# Reshaping an antibody interface on HPr

The target is the phosphocarrier protein HPr from Lentisphaerota, possibly one domain of a longer protein. Its site is a largely helical face, bordered by a loop near the C-terminus, and the binder is an antibody Fv.

Target sequence: MFEKKIQIQNKAGIHCRPSSMIMGTVETFPGHEFLLESSRGTSNLKSILDLLALGLQFKDTATLRVTGPEEQAAGEKIAELFEHEYDFH

Starting design: VH: QVQLQQSGAELAKPGASVNLSCKASGYTFTKALTHWVKQRPGQGLEWIGYILPVPVVISYNQQFKDKATLTADKSSSTAYMQLSRLTYEDSSVYYCARVMLTGNVFIFALDVWGTGTTVTVSS VL: DVLMTQIPLSLPVSLGDQASISCRSSQNLDFLNGPTFLEWYLQKPGQSPKLLIYKVSNRFSGVPDRFSGSGSGTDFTLKISRVEAEDLGVYYCFQNLQDPSTFGSGTKLEIK

The two are predicted to dock like this:
Amino acid sequence: MFEKKIQIQNKAGIHCRPSSMIMGTVETFPGHEFLLESSRGTSNLKSILDLLALGLQFKDTATLRVTGPEEQAAGEKIAELFEHEYDFH
Amino acid sequence: QVQLQQSGAELAKPGASVNLSCKASGYTFTKALTHWVKQRPGQGLEWIGYILPVPVVISYNQQFKDKATLTADKSSSTAYMQLSRLTYEDSSVYYCARVMLTGNVFIFALDVWGTGTTVTVSS
Amino acid sequence: DVLMTQIPLSLPVSLGDQASISCRSSQNLDFLNGPTFLEWYLQKPGQSPKLLIYKVSNRFSGVPDRFSGSGSGTDFTLKISRVEAEDLGVYYCFQNLQDPSTFGSGTKLEIK
Repeated sequence: MFEKKIQIQNKAGIHCRPSSMIMGTVETFPGHEFLLESSRGTSNLKSILDLLALGLQFKDTATLRVTGPEEQAAGEKIAELFEHEYDFH
Repeated sequence: QVQLQQSGAELAKPGASVNLSCKASGYTFTKALTHWVKQRPGQGLEWIGYILPVPVVISYNQQFKDKATLTADKSSSTAYMQLSRLTYEDSSVYYCARVMLTGNVFIFALDVWGTGTTVTVSS
Repeated sequence: DVLMTQIPLSLPVSLGDQASISCRSSQNLDFLNGPTFLEWYLQKPGQSPKLLIYKVSNRFSGVPDRFSGSGSGTDFTLKISRVEAEDLGVYYCFQNLQDPSTFGSGTKLEIK
């Protein structure tokens, strides 16, 4: 099982644009189970609506867990997307 | 089956406001974004913004932030756009379009468009 | 804002010709090995726009296989292998990755 603590670096948080990138990338890793746990709640990354409902904000921390055949690669890629700075200025 | 029905043409004077409606049918309104797009006569397309009803998420093109106000009524499956302080530059066709956020294939594109509402601003 | 430049602005063709429409973005649309939200729309005369291609190269349901999209980075192309009368209208590329989302200037496909 891949596990990594992440921190949101996008100043506007995880709104629709970051969420669409994350969900589109999860789609490229069939056969994996994802779990994101935060103080705001939990998402299994199967629904963009559930991810948006978390309302993840700048500097929030969460734990990403991934299980599957390529869990290391999938986990690192999804973690990078959660920590990316999408909005400038 | 899936369609967006937009309200009828608007004729308004400079300085006035108008409300445009976009009624969704054939899909779960609360599981989709509703986008708004402007098209001036003989011109291209210009993105205004979108609204997600639940959770409430709204995004505006900065150029329209003081012009357009997006709202949604979940009970009637209708998205609204108010255009305020109208000028001649606001005379256009306004489209609504959806992005469906559910399903096994993640498309994230404007797959269904409304019929458009013509707004004419004249004195 | 990401500026989307389309070339040509007008593309006269004969029916049966191959057509090629170019779209260039002012910024790289490929992003962290994630999806590239680059789309193509057709607006036929008197109609609302309709989705043709999403994520660069995926045909939307019901779109004929004579339409194909390709490209990466800043350069994207829509091709029509054999133009039919129903393909006439204005084609727009659209980036749906960075706020504000932006349309290209449009390419009018018309009969010579």

All structures and outcomes here are computed, and none has been tested experimentally. Each mutant is built on, and compared with, the best design so far, called the reference. Numbering runs sequentially along each chain. Antibody residues are labelled heavy-chain or light-chain, and unlabelled residues belong to the target.

## Light-chain Asn33His and Phe37Tyr

With light-chain Asn33His and Phe37Tyr, the mutant is predicted to outperform the starting design. Both sit in CDR-L1. The histidine rests against Lys77, replacing a backbone hydrogen bond. The tyrosine keeps the old ring's contact with Ser20, adds Met21 and hydrogen-bonds to the Ser20 backbone. Adding a polar anchor without sacrificing packing plausibly helps, though either substitution could be responsible. Both carry forward.

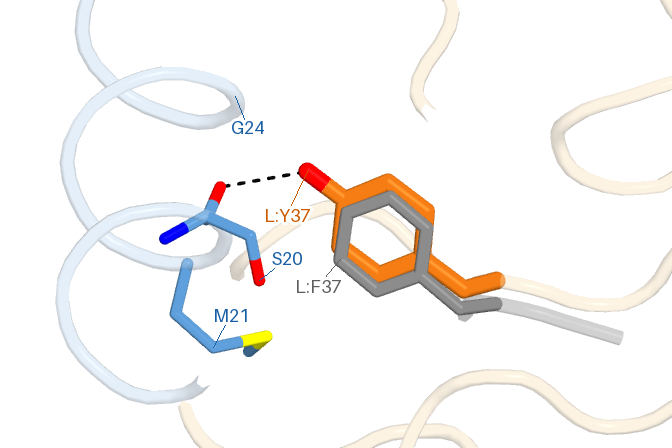
Light-chain Phe37Tyr beside Ser20, Met21 and Gly24, with the old side chain gray, the new one orange and target residues blue. Each close-up shows one of several predicted models, with close polar atoms joined by dashes; some don't hold up in repeat predictions, and the text doesn't count them.

## Heavy-chain Asn104Ser and Phe108Gly, light-chain Asp99Ser

Heavy-chain Asn104Ser and Phe108Gly with light-chain Asp99Ser give far weaker predicted binding than the reference. The mutant cannot be placed reliably, so only the old contacts offer clues. The asparagine only grazes Glu27, but the phenylalanine lies against Ser20 and the aspartate forms a salt bridge with Arg17. Removing a ring and a charge together may be too much.

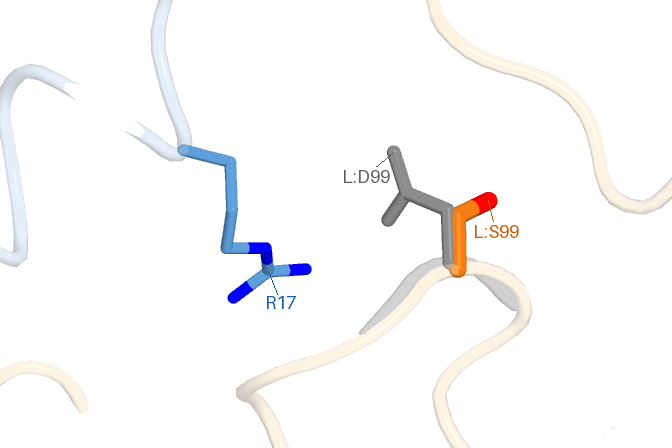
Light-chain Asp99Ser near Arg17, with the mutant overlaid on the reference pose.

## Heavy-chain Phe106Lys, light-chain Asn96Gln

Under heavy-chain Phe106Lys and light-chain Asn96Gln, predicted affinity falls sharply. The CDR-H3 phenylalanine covers Ser20, Met23, Gly24 and Ile48, a mostly nonpolar patch ill-suited to a charge, and the lysine meets only Glu27. In CDR-L3, the longer glutamine loses the asparagine's hydrogen bond to Arg17.

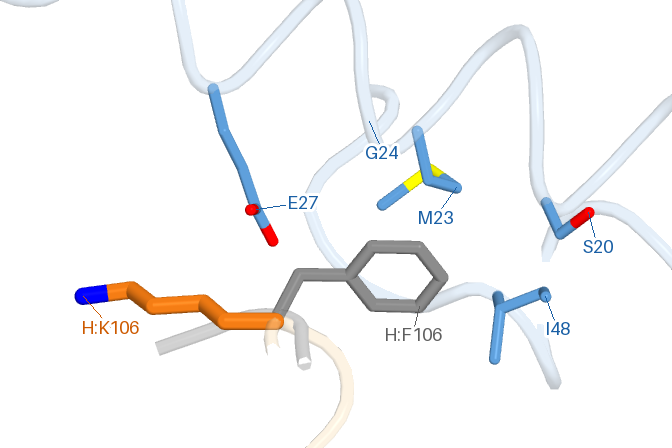
Heavy-chain Phe106Lys with Ser20, Met23, Gly24, Glu27 and Ile48.

## Heavy-chain Leu33Phe, light-chain Tyr37Phe

Heavy-chain Leu33Phe with light-chain Tyr37Phe is likely a worse binder than the reference. The larger CDR-H1 side chain still just contacts Cys16. The light-chain ring stays on Ser20 and Met21 but, lacking a hydroxyl, cannot bond to the Ser20 backbone. Light-chain Asn96 and Ser101 also lose their hydrogen bonds to Arg17, suggesting a loosened polar network.

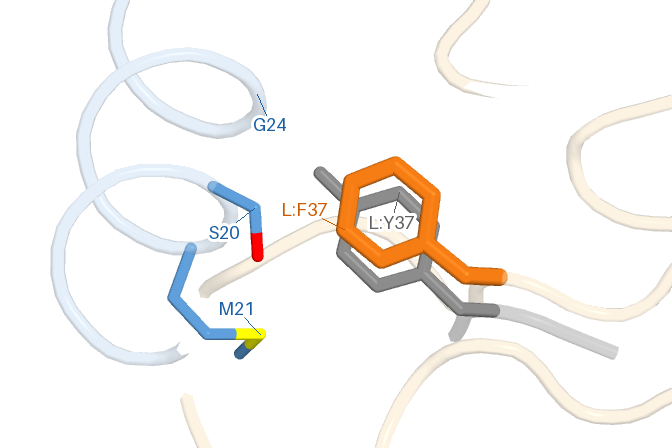
Light-chain Tyr37Phe beside Ser20, Met21 and Gly24.

## Light-chain Pro35Ser and Lys55Asn

Were the binder to take on light-chain Pro35Ser and Lys55Asn, the expected result would be weaker binding. The proline sits against Gly24, and the CDR-L2 lysine pairs with Glu27. Neither small polar replacement keeps a stable contact, and light-chain Tyr37 loses its bond to Ser20. New contacts elsewhere apparently fail to compensate.

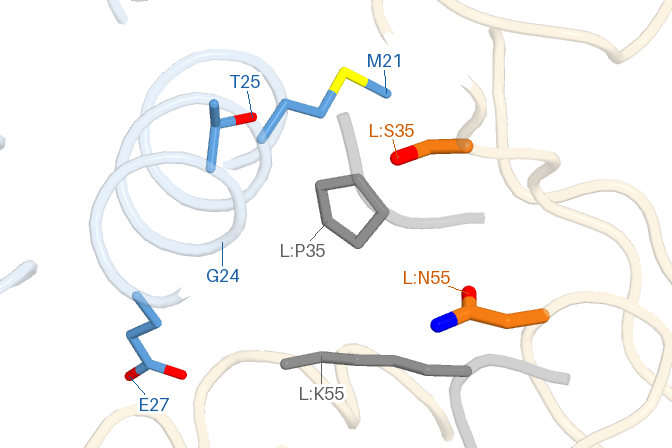
Light-chain Pro35Ser and Lys55Asn with Met21, Gly24, Thr25 and Glu27.

## Heavy-chain Leu52His, light-chain Asn96Asp

The mutant carrying heavy-chain Leu52His and light-chain Asn96Asp is predicted to underperform the reference. The CDR-H2 leucine packs against Leu49, which the more polar histidine hardly reaches. The aspartate turns a hydrogen bond with Arg17 into a salt bridge. That looks attractive, but light-chain Asp99 already pairs with this arginine, so a second charge may add little.

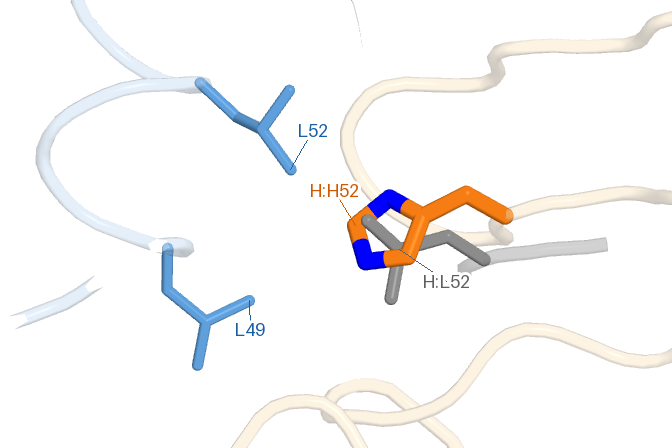
Heavy-chain Leu52His near the target's Leu49 and Leu52.

## Heavy-chain Leu33Phe, light-chain Pro35Val

Heavy-chain Leu33Phe and light-chain Pro35Val yield a mutant predicted to bind far more weakly. The original residues touch Cys16 and Gly24 respectively, but the mutant has no dependable pose to compare. The ring may be too bulky, or CDR-L1 may miss proline's rigidity.

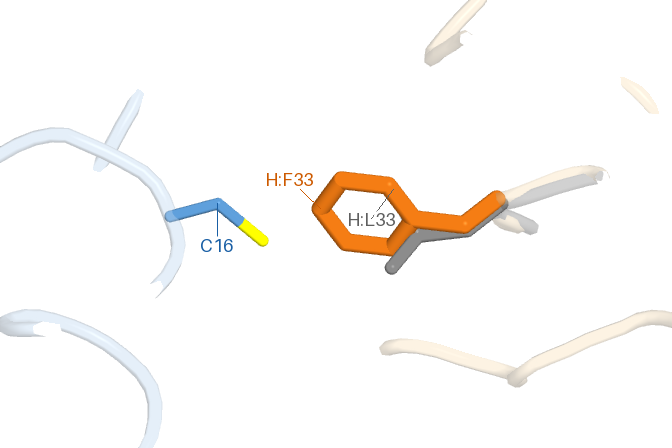
Heavy-chain Leu33Phe near Cys16, with the mutant overlaid on the reference pose.

## Heavy-chain Leu101Gln, light-chain Lys55Arg

With heavy-chain Leu101Gln and light-chain Lys55Arg, computed affinity drops steeply. Arginine preserves the salt bridge to Glu27, whereas glutamine abandons the leucine's contacts with Ile48 and Leu49. Heavy-chain Phe106 also loses its hold on Ser20, Gly24 and Glu27. A polar amide facing two aliphatic side chains is the likelier problem, perhaps unsettling CDR-H3 more broadly.

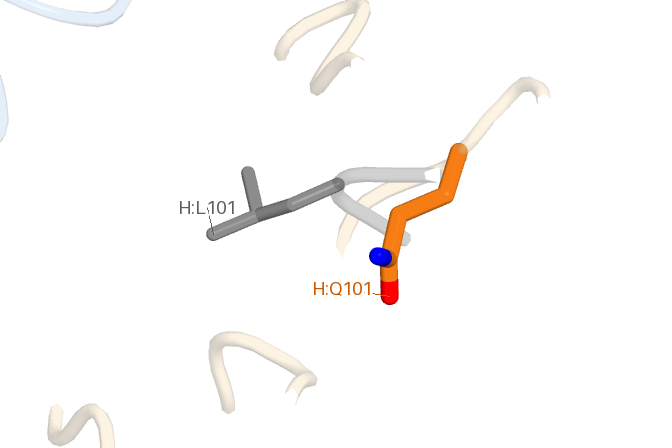
Heavy-chain Leu101Gln, with the reference overlaid on the new pose and no target residue near enough to draw.

## Heavy-chain Leu52Ala, light-chain Tyr37Glu

For heavy-chain Leu52Ala with light-chain Tyr37Glu, predicted binding is about unchanged. Alanine lets go of Leu49, and glutamate only brushes Ser20 and Met21. CDR-H3 may make up the difference: heavy-chain Leu101 forms a backbone hydrogen bond with Ile48, heavy-chain Thr102 meets Leu49 and heavy-chain Val105 meets Ile48, although heavy-chain Phe106 loses contacts. Neither replaced residue seems indispensable, but the reference stays.

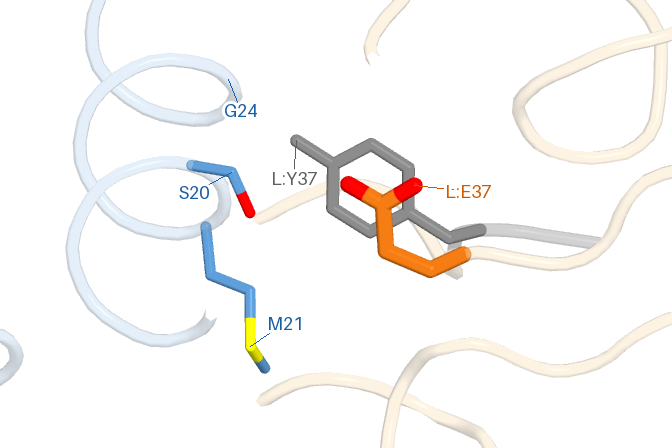
Light-chain Tyr37Glu beside Ser20, Met21 and Gly24.

## Light-chain Phe31Asp and Gly34Leu

Light-chain Phe31Asp and Gly34Leu likely improve binding over the reference. The phenylalanine had covered Met21, His84 and Tyr86, while the glycine scarcely met the target. Now the pose shifts: aspartate hydrogen-bonds to His84, and leucine packs against Arg17, Met21 and Tyr86. The pair seems to divide the work, with leucine taking over the nonpolar surface and aspartate supplying a polar partner. Both carry forward.

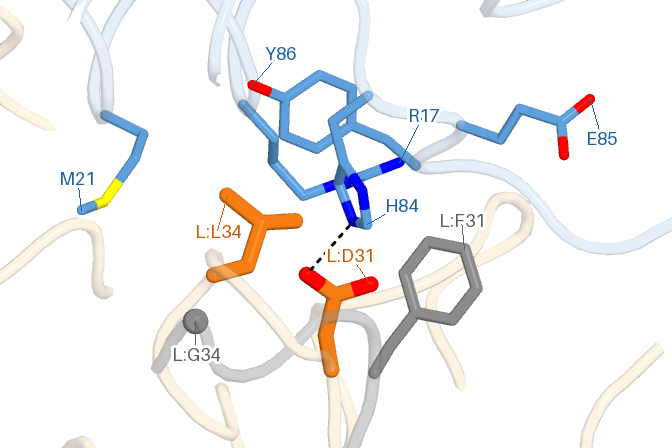
Light-chain Phe31Asp and Gly34Leu with Arg17, Met21, His84, Glu85 and Tyr86, with the previous reference overlaid on the new pose.

## Heavy-chain Val57Ile and Ile107Thr, light-chain His33Asn

Adding heavy-chain Val57Ile and Ile107Thr with light-chain His33Asn is expected to strengthen binding. In CDR-H2, valine only skims Cys16, while the larger isoleucine packs against both Cys16 and the target's Leu52. Heavy-chain position 107 makes no lasting contact either way. The histidine, by now bonded to Glu80 and touching Leu81 and His84, gives way to an asparagine that holds none of them, but light-chain Leu34 picks up Leu81 and light-chain Leu32 picks up His84. Better nonpolar packing may explain the gain. All three carry forward.

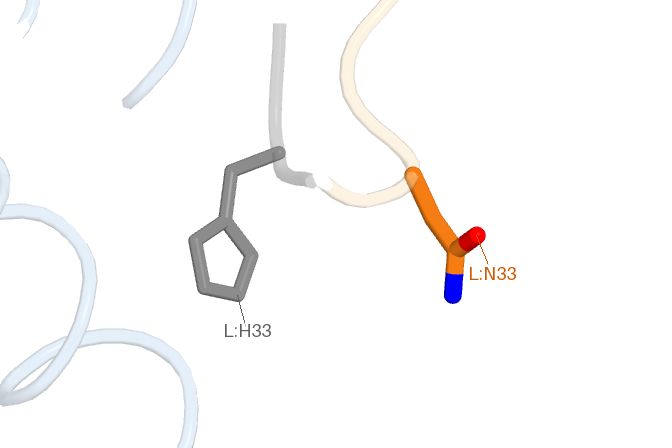
Light-chain His33Asn, with the previous reference overlaid on the new pose and no target residue near enough to draw.

## Light-chain Leu32Ile and Leu34Val

With light-chain Leu32Ile and Leu34Val, the mutant is modelled to fall short of the reference. Isoleucine loses His84, and the shorter valine keeps Met21 and Tyr86 but misses Leu81. Light-chain Tyr37 also loses its Ser20 bond. Although light-chain Asn33 gains contacts, these side chains, which branch close to the backbone, seem to fit less well than leucine.

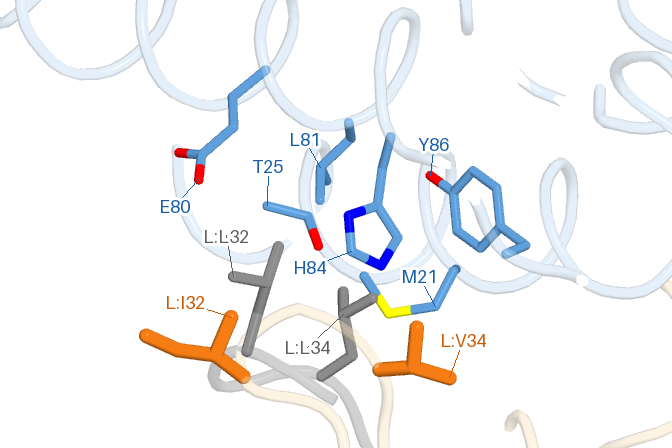
Light-chain Leu32Ile and Leu34Val with Met21, Thr25, Glu80, Leu81, His84 and Tyr86.

## Heavy-chain Val54Gly, light-chain Gln98Gly

Heavy-chain Val54Gly with light-chain Gln98Gly gives much weaker predicted binding. The valine has only a marginal contact with Leu49 to lose. The glutamine, however, hydrogen-bonds to the backbone of Tyr86 and Phe88 and lies against Phe88, which glycine merely grazes. Light-chain Asn96 also loses a hydrogen bond to Arg17, and light-chain Asp99 its salt bridge, suggesting that the glutamine steadies CDR-L3.

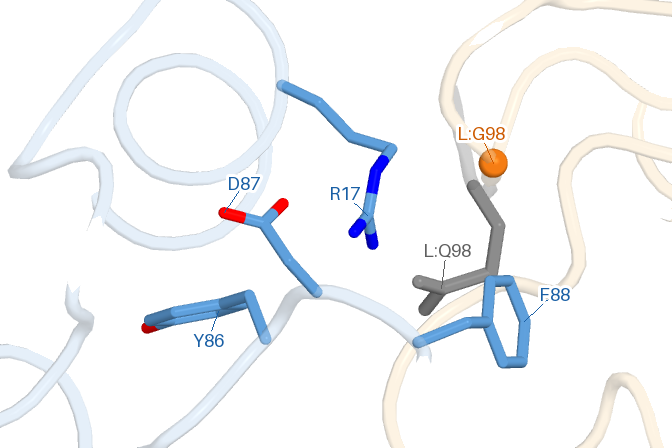
Light-chain Gln98Gly with Arg17, Tyr86, Asp87 and Phe88.

## Light-chain Tyr37Phe and Gln98Gly

Under light-chain Tyr37Phe and Gln98Gly, predicted affinity moves far downward. Phenylalanine stays against Arg17 and Met21 but loses the bond to Ser20, while glycine again forfeits the bonds to the Tyr86 and Phe88 backbone. Two large losses now share this glycine, which implicates it without isolating it.

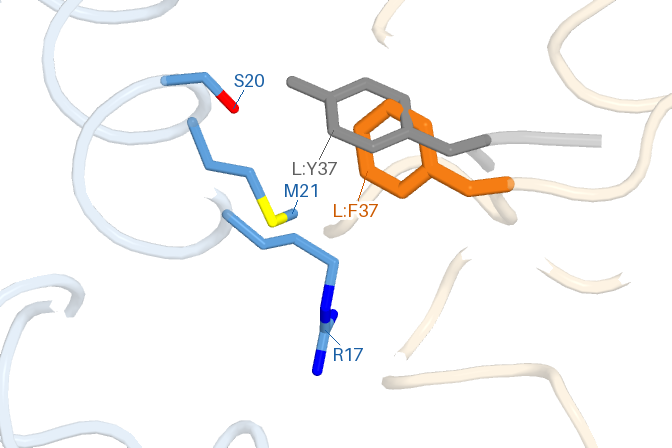
Light-chain Tyr37Phe beside Arg17, Ser20 and Met21.

## Heavy-chain Ile57Val, light-chain Asp31Phe

Heavy-chain Ile57Val and light-chain Asp31Phe likely make a far worse binder. Both restore starting residues. Valine loses the target's Leu52 and nearly loses Cys16. Phenylalanine trades the His84 hydrogen bond for packing on Met21, Leu81 and Tyr86, while light-chain Leu34 loses Met21 and Tyr86. The two nonpolar light-chain residues appear to compete for one patch.

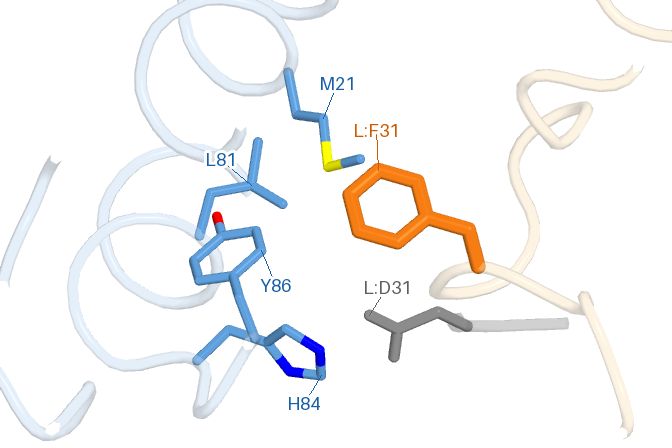
Light-chain Asp31Phe with Met21, Leu81, His84 and Tyr86.

## Heavy-chain Phe108Tyr, light-chain Asp99Asn

Introducing heavy-chain Phe108Tyr and light-chain Asp99Asn is expected to weaken binding. Tyrosine keeps the ring's contacts with Cys16, Arg17 and Ser20 and adds a hydrogen bond to the Arg17 backbone. Neutral asparagine, though, loses the Arg17 salt bridge, and light-chain Asn96 drops a bond to the same residue. The new hydroxyl probably cannot repay those losses.

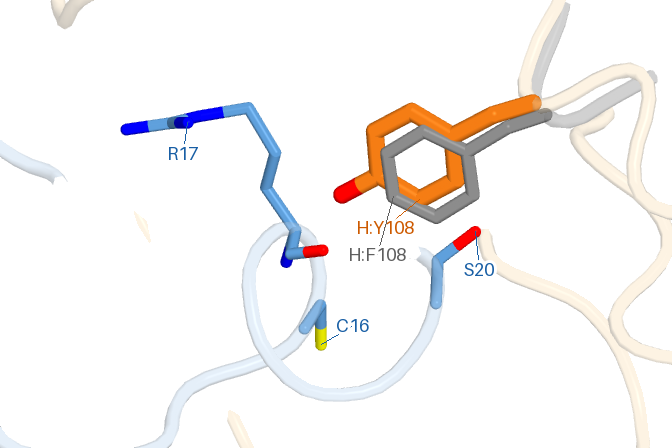
Heavy-chain Phe108Tyr with Cys16, Arg17 and Ser20.

## Light-chain Tyr37Phe and Leu97Asp

With light-chain Tyr37Phe and Leu97Asp, the mutant is predicted to trail the reference. Aspartate retains the leucine's backbone hydrogen bond to Arg17 but gains no salt bridge. Phenylalanine keeps Arg17 and Met21 and loses the Ser20 bond. As in the other mutants with this substitution, light-chain Asn96 loses a hydrogen bond to Arg17, hinting that the two contacts are coupled.

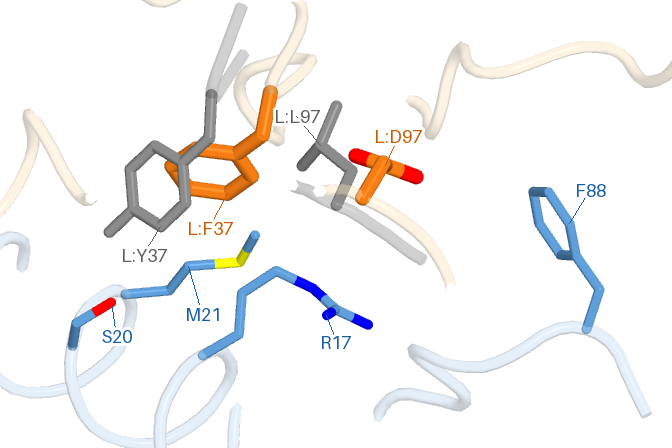
Light-chain Tyr37Phe and Leu97Asp with Arg17, Ser20, Met21 and Phe88.

## Heavy-chain Leu33Glu and Phe106His

Heavy-chain Leu33Glu and Phe106His give a mutant computed to bind much more weakly. Glutamate keeps Cys16 and forms a salt bridge with Arg17, but light-chain Asp99 loses its own, and heavy-chain Phe108 comes off Cys16 and Arg17. Histidine exchanges packing on Ser20 and Ile48 for a hydrogen bond to Glu27. The new polar contacts seem to displace more valuable ones.

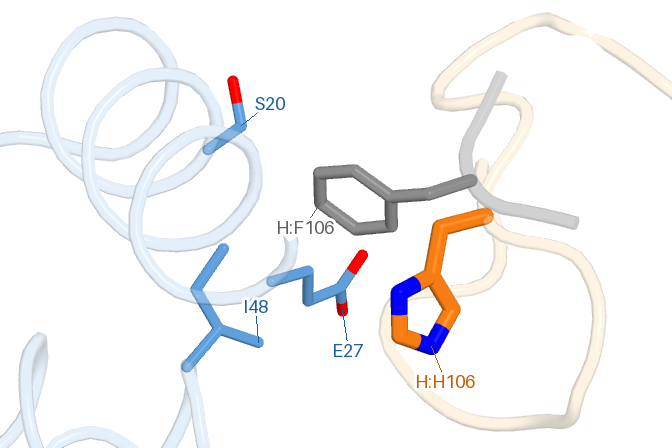
Heavy-chain Phe106His with Ser20, Glu27 and Ile48.

## What this target wants

The best design carries heavy-chain Val57Ile and Ile107Thr and light-chain Phe31Asp, Gly34Leu and Phe37Tyr, with light-chain position 33 back at asparagine. It is predicted to bind far better than the starting design, through a confidently modelled interface.

Final design: VH: QVQLQQSGAELAKPGASVNLSCKASGYTFTKALTHWVKQRPGQGLEWIGYILPVPVIISYNQQFKDKATLTADKSSSTAYMQLSRLTYEDSSVYYCARVMLTGNVFTFALDVWGTGTTVTVSS VL: DVLMTQIPLSLPVSLGDQASISCRSSQNLDDLNLPTYLEWYLQKPGQSPKLLIYKVSNRFSGVPDRFSGSGSGTDFTLKISRVEAEDLGVYYCFQNLQDPSTFGSGTKLEIK

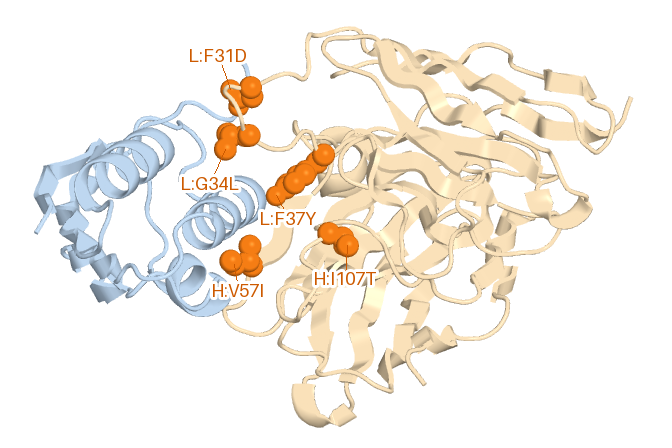
The final complex, with the target pale blue, the binder pale orange and side chains that differ from the start as orange spheres.

Every mutant combines substitutions, so preferences at single positions are inferences. On the heavy chain, the predictions favor nonpolar side chains over Cys16, Ser20, Ile48 and the target's Leu52: heavy-chain Leu33, Ile57 and Leu101, with aromatic rings at heavy-chain positions 106 and 108.

On the light chain, they favor precisely placed polar groups. Light-chain Asp99 and Asn96 hold Arg17, light-chain Gln98 bonds to the backbone of Tyr86 and Phe88, and light-chain Asp31 pairs with His84. Light-chain Leu32 also meets His84, while light-chain Leu34 covers Met21, Leu81 and Tyr86. At light-chain position 37, tyrosine bonded to Ser20 is favored over phenylalanine, although glutamate is tolerated in one combination.

The predictions argue against polar replacements at heavy-chain positions 101 and 106, glycine in place of side chains that anchor the interface, extra acids around Arg17, and a bulky ring competing with light-chain Leu34. Here, a new hydrogen bond or salt bridge is worth judging by the contacts it displaces.